Edits to a minibinder against an Acinetobacter META domain-containing protein

Target, the Acinetobacter META domain-containing protein: MLTWIVTQINDVKYKADPQQSDVPSLIFDNTQLSGTDGCNRLMGGYAVKGTQITFSEIAKTRRACLSPTNLPDKFTNALNQVTQYKVSETELKLMDSNKNTVLEFKTQR

Starting binder: MKYLKSKSIKVFKDKNGRLFAALPGEPLREVKKRKNKNGETAYFVDLPDYVSDEIVSEILRRIEELL

Predicted structure:
Amino acid sequence: MLTWIVTQINDVKYKADPQQSDVPSLIFDNTQLSGTDGCNRLMGGYAVKGTQITFSEIAKTRRACLSPTNLPDKFTNALNQVTQYKVSETELKLMDSNKNTVLEFKTQR
Amino acid sequence: MKYLKSKSIKVFKDKNGRLFAALPGEPLREVKKRKNKNGETAYFVDLPDYVSDEIVSEILRRIEELL
């Protein structure tokens, strides 16, 4: 099972550190999406066709977080723009309809 | 299904400086804190699934007012 740790949201880069609890991450398992926005757990569905990816019914837990980075909102807003993807063995890019990369992730495997 | 209005929610600090969120019909919930590697403190509290995004924001605003 591969965990994709966020390394970039739009133009802002982040260190991929799996020990930090406030760093967003995603796991794709069959048709199910899970992960965290850095505050709440996320769960939902996804489907791929060619280079297109669509997310469905993403739900999250109800934790209230007051933090200095506002990273969960930035991650969720970027995730809502995603329609396309590109993946390699170690990198995942999620892109909008104009092929602008809105999220980048890395994994150690 | 339970719906909350902002005036029915209380956020308060006890005499020891601990923060709590009180929702009608729920056990009292302590606001926890965690430091990041820059020494900045984040605060968080788990809420029931029925709580709306508006009420989450109101609870956060009230926590911030008491810091």

All structures and effects described here were computationally predicted and assessed at the binding interface, not measured.

1. The first mutant had isoleucine in place of Leu47, a binder loop residue that lay against target Arg62 and hydrogen-bonded with it, backbone to backbone. Predicted binding was greatly reduced relative to the reference, the best design so far and initially the starting binder. The complex could not be modelled reliably; branching next to the backbone may have disturbed the hydrogen bond.

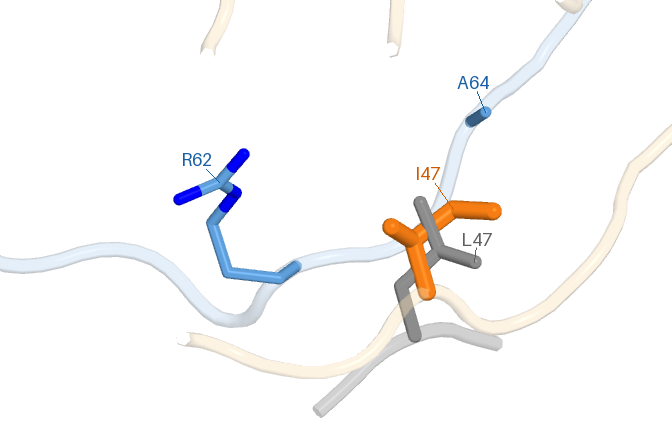
Isoleucine in place of Leu47 near target Arg62 and Ala64, with the old side chain gray, the new one orange and target residues blue. Each close-up shows one of several predicted models, with close polar atoms joined by dashes; a bond that most other predictions lack is treated as absent in the text.

2. Isoleucine was put in place of Val51, whose backbone hydrogen-bonded to target Arg62 from the same loop. Predicted binding was essentially unchanged, and the reference stood. The bond persisted, as expected for a similar side chain at a backbone contact.

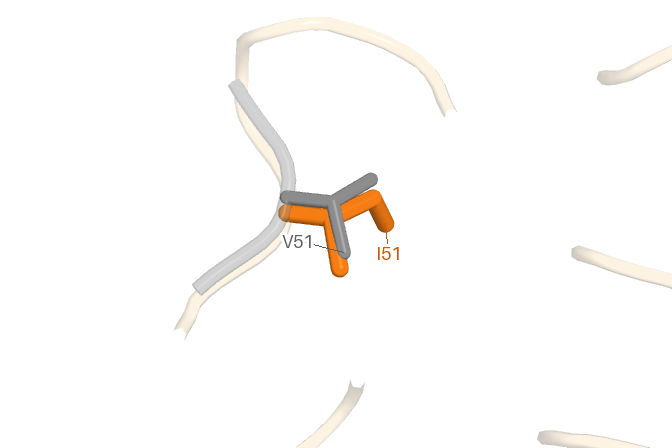
Isoleucine in place of Val51, with no target residue close enough to draw.

3. This mutant had proline in place of Leu47, the backbone partner of target Arg62. It greatly reduced predicted binding. Its placement was uncertain, but proline lacks an amide hydrogen and restricts the backbone, either of which could upset this pairing.

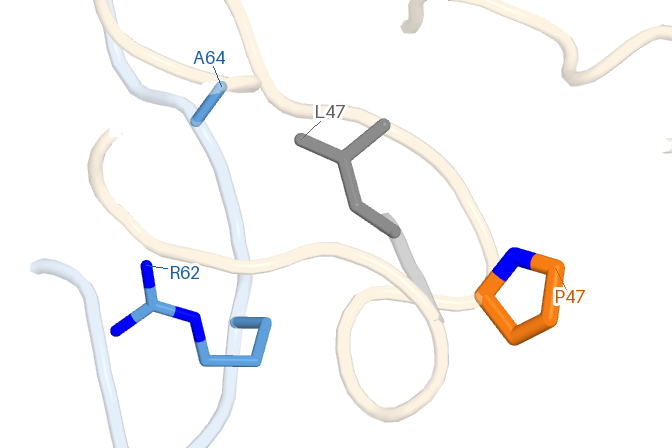
Proline in place of Leu47, laid onto the reference pose beside target Arg62 and Ala64.

4. Glutamine was introduced in place of Asp46, which formed a salt bridge from the binder's fourth strand to target Arg63. Predicted binding was reduced. No dependable complex emerged, though losing the negative charge opposite the arginine was a plausible cause.

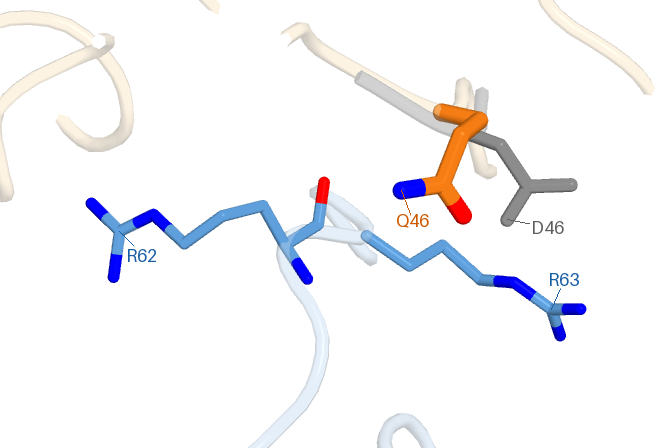
Glutamine in place of Asp46, with target Arg62 and Arg63.

5. Alanine stood in place of Ile63, a binder helix residue that only grazed target Leu66. The edit reduced predicted binding and left the docking uncertain. So faint a contact hardly explained this; Ile63 may instead have supported the binder's fold.

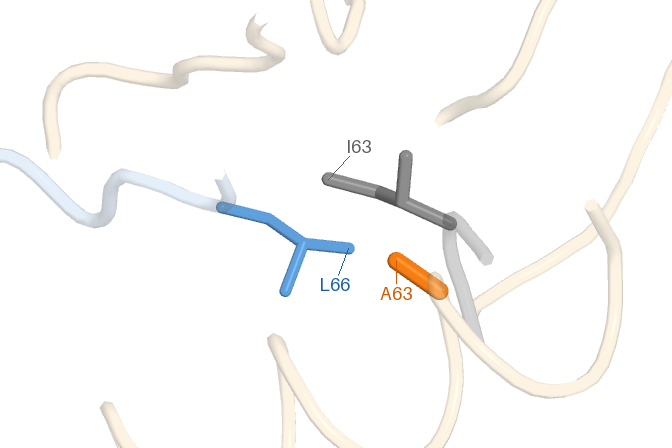
Alanine in place of Ile63, near target Leu66.

6. This mutant combined leucine in place of Glu40, a strand residue against target Pro68, with alanine in place of Leu60, a helix residue covering target Ala64, Cys65 and Leu66. Predicted binding was reduced. Leu40 still met Pro68, but Ala60 scarcely reached Ala64 and Cys65. Binder Tyr43 and Ile59 gained packing on target Leu66 and Ala64, respectively, while binder Ala42 lost target Ser67 and binder Ser52 lost its bond to target Arg62. Thinner hydrophobic cover was a likely cause, although neither edit was isolated.

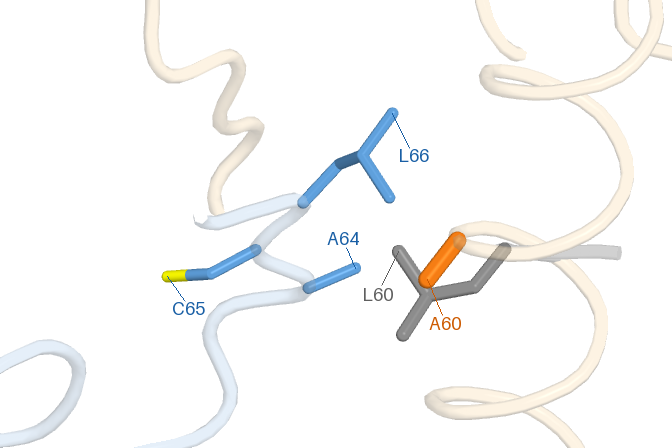
Alanine in place of Leu60, with target Ala64, Cys65 and Leu66.

7. Tyrosine was put in place of Ala42, a strand residue resting on target Ser67. The mutant left predicted binding about level and was not adopted. Tyr42 kept that contact and binder Lys37 gained packing on target Asp17; the ring apparently fitted without adding much.

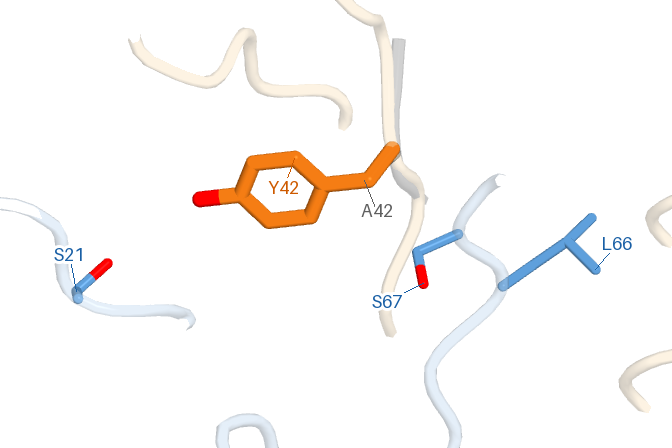
Tyrosine in place of Ala42, with target Ser21, Leu66 and Ser67.

8. Asparagine was introduced in place of Lys37, a loop residue that formed a salt bridge with target Asp17 and touched target Gln20. Predicted binding was practically unchanged, so the reference remained. Asn37 retained only Gln20, and binder Ile63 settled against target Leu66. The salt bridge appeared dispensable.

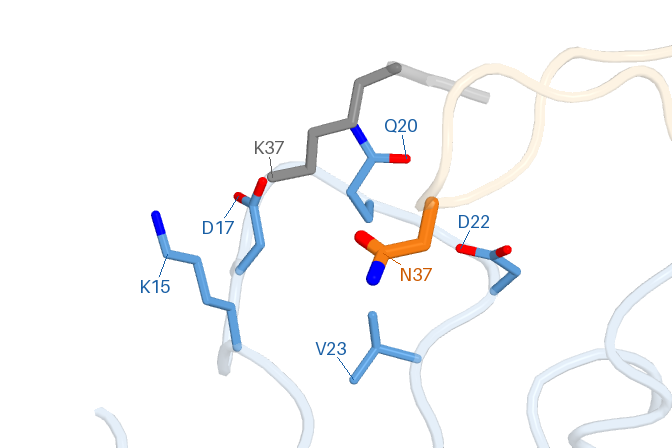
Asparagine in place of Lys37, with the old binder laid onto the new pose near target Asp17 and Gln20.

9. The helix received tyrosine in place of Leu60, which covered target Ala64 through Leu66, and arginine in place of Glu64, which leaned on target Leu66. A large reduction in predicted binding followed. No trustworthy pose was obtained; either crowding by the ring or the charge reversal could have contributed.

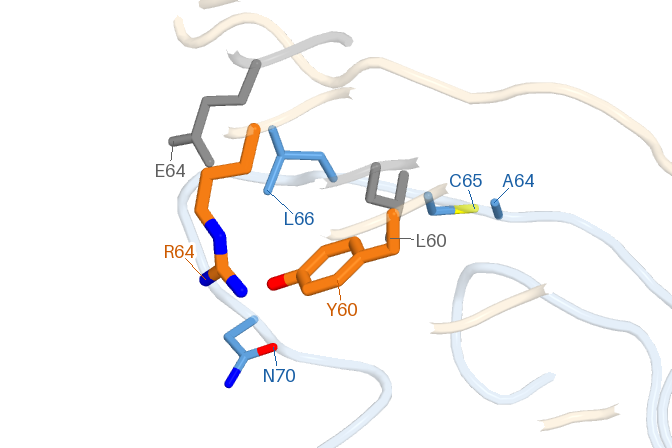
Tyrosine in place of Leu60 and arginine in place of Glu64, with target Ala64, Cys65, Leu66 and Asn70.

10. This mutant had alanine in place of Pro48, a loop residue that brushed target Arg62, and phenylalanine in place of Leu60, over target Ala64 through Leu66. Predicted binding was again sharply reduced, with no well-defined complex. A ring may have fitted poorly at position 60, but removing the proline could also have loosened the loop.

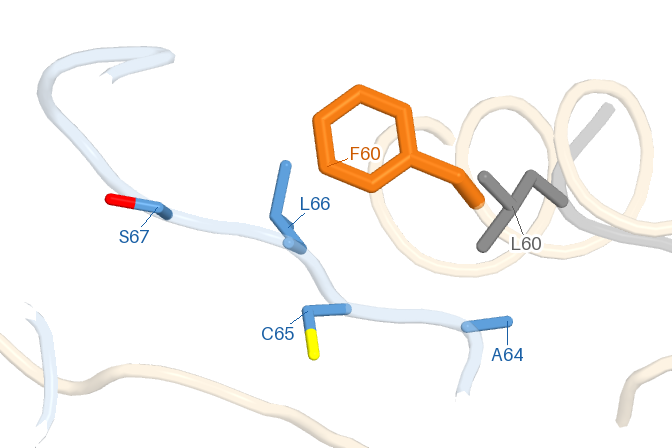
Phenylalanine in place of Leu60, with target Ala64, Cys65, Leu66 and Ser67.

11. Phenylalanine in place of Ala42, beside target Ser67, accompanied glutamine in place of Val51, whose backbone bonded to target Arg62. Together they reduced predicted binding. Phe42 added target Cys65 and Gln51 kept the hydrogen bond, so the contacts did not explain the loss.

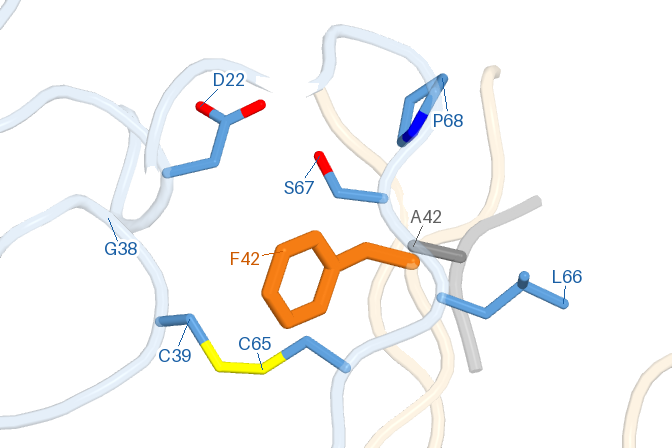
Phenylalanine in place of Ala42, with target residues including Cys65, Ser67 and Pro68.

12. Glutamate in place of Leu47, against target Arg62, was paired with valine in place of Leu60, over target Ala64 through Leu66. Predicted binding was much reduced, and the binder could not be placed with confidence. Both edits removed a leucine that packed on the target, and the potential charge pairing with Arg62 evidently did not compensate.

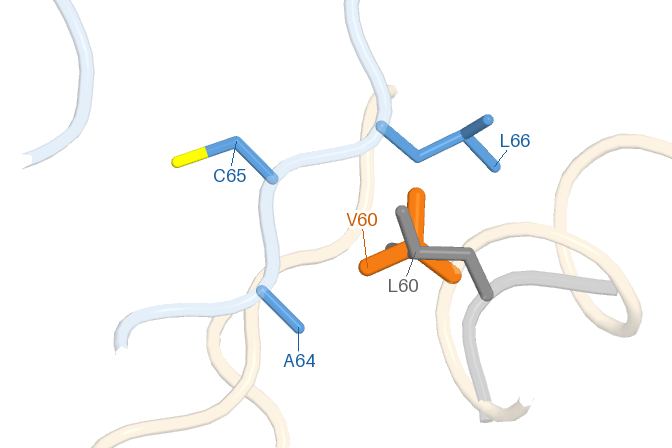
Valine in place of Leu60, laid onto the reference pose with target Ala64, Cys65 and Leu66.

13. This mutant had tyrosine in place of Lys37, which contacted target Asp17 and Gln20, and methionine in place of Ala42, which touched target Ser67. Predicted binding was improved, and both edits entered the reference. Tyr37 gave up the salt bridge, packed against target Tyr14, Gln20, Asp22, Val23 and Leu71, and made a backbone hydrogen bond with Asp22. Met42 reached target Cys65 as well as Ser67. Broader nonpolar packing probably helped, but the edits' shares could not be separated.

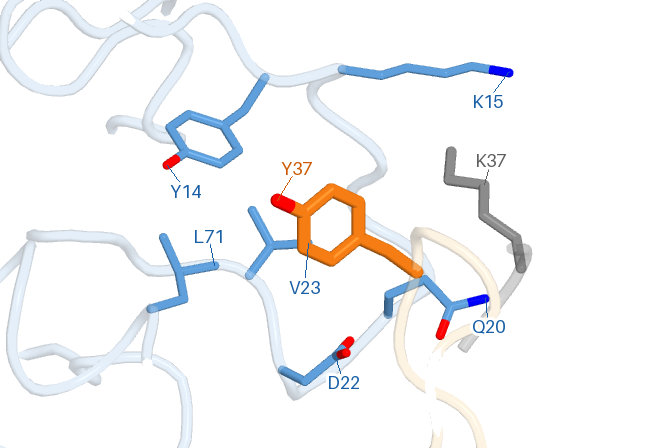
Tyrosine in place of Lys37, with the old binder laid onto the new pose near target Tyr14, Gln20, Asp22, Val23 and Leu71.

14. Phenylalanine in place of Met42, which lay on target Cys65 and Ser67, came with leucine in place of Val51, the backbone contact to target Arg62. Against the new reference, predicted binding was greatly reduced. The modelled arrangement was unreliable and the cause unresolved, since tyrosine at position 42 and isoleucine at 51 had each been tolerated in the starting binder.

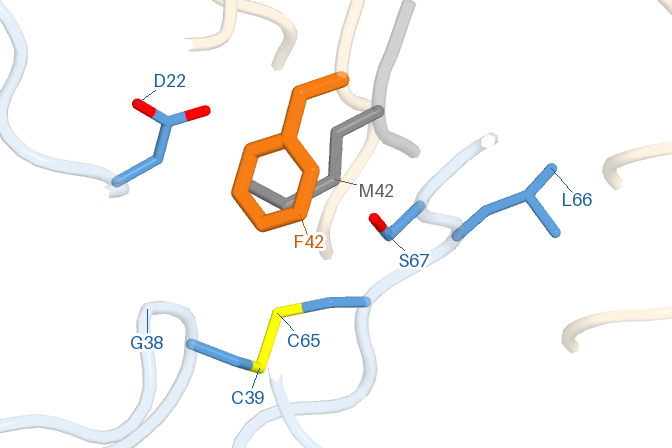
Phenylalanine in place of Met42, with target residues including Gly38, Cys65 and Ser67.

15. Threonine was put in place of Asn36, which touched target Asp22 from the binder's third strand. This greatly improved predicted binding, and the mutant became the reference. Thr36 kept Asp22 and added target Pro68 and Thr69. Binder Tyr37 exchanged target Gln20 for Thr69, and Met42 gained Pro68. Threonine favors strands and carries a methyl group, which may have seated this region more closely against the target loop.

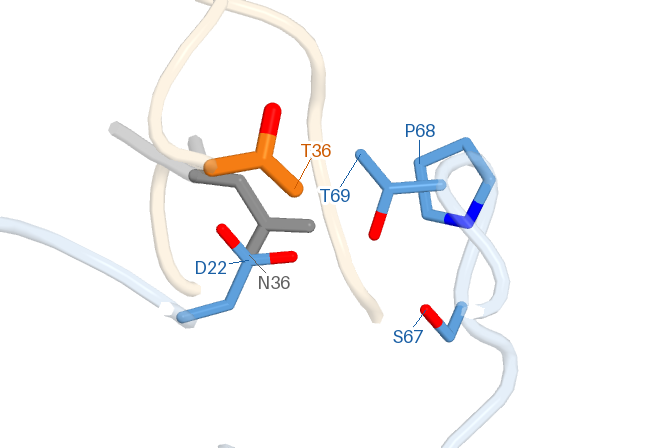
Threonine in place of Asn36, with target Asp22, Ser67, Pro68 and Thr69.

16. Aspartate in place of Val51, backbone-bonded to target Arg62, was combined with valine in place of Glu64, which rested on target Leu66. The pair reduced predicted binding. Val64 still met Leu66, whereas Asp51 lost the hydrogen bond and only skimmed Arg62. That loss may have mattered, although neither edit was tested alone.

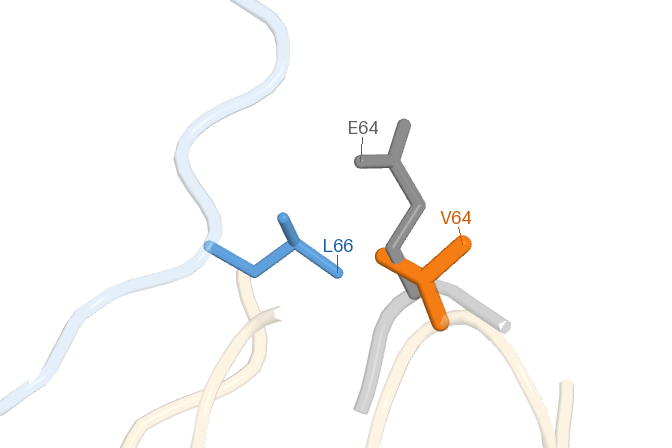
Valine in place of Glu64, beside target Leu66.

17. Tyrosine was introduced in place of Arg34, a strand residue near the like charge of target Arg63. Predicted binding was substantially reduced. Tyr34 packed on target Ser21 and Asp22 and hydrogen-bonded to the backbone of target Gly38, while binder Tyr37 traded packing on target Val23 for Asp22. Disturbance of Tyr37 may have outweighed any relief of repulsion, though the contacts did not clearly account for so large a loss.

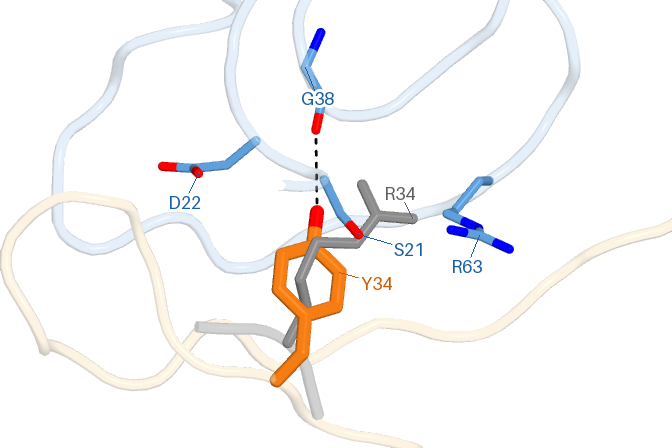
Tyrosine in place of Arg34, with target Ser21, Asp22, Gly38 and Arg63.

The best design was mutant 15, carrying Thr36, Tyr37 and Met42. Its interface was modelled with confidence, and its predicted binding was greatly improved over the start.

Final binder: MKYLKSKSIKVFKDKNGRLFAALPGEPLREVKKRKTYNGETMYFVDLPDYVSDEIVSEILRRIEELL

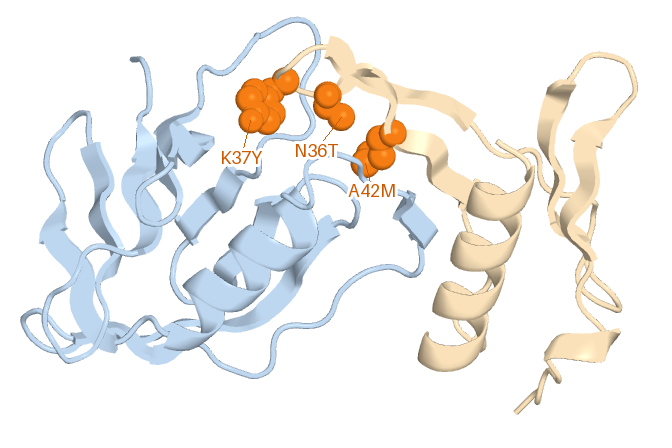
The final complex, with the target pale blue, the binder pale orange and side chains differing from the start as orange spheres.

The predictions favored a binder that paired its backbone with target Arg62, Ala64 and Leu66, here through Leu47, Val45 and Tyr43. They favored acidic partners for the target's arginines: Asp46 for Arg63 and, though never varied, Asp53 for Arg62. Leucine was preferred at binder position 47, valine or isoleucine at 51, and a sizeable aliphatic residue at 63. Every mutant that replaced Leu60 fared worse, although each carried another edit.

The predicted gains came from packing beside this paired strand: a small, branched threonine at binder position 36 against target Asp22, Pro68 and Thr69, and the combination of aromatic Tyr37 against target Tyr14, Val23 and Leu71 with flexible Met42 over target Cys65, Ser67 and Pro68. The predictions argued against isoleucine or proline at binder position 47, neutralizing Asp46, trimming Ile63 and putting tyrosine in place of Arg34, despite the extra contacts that ring made.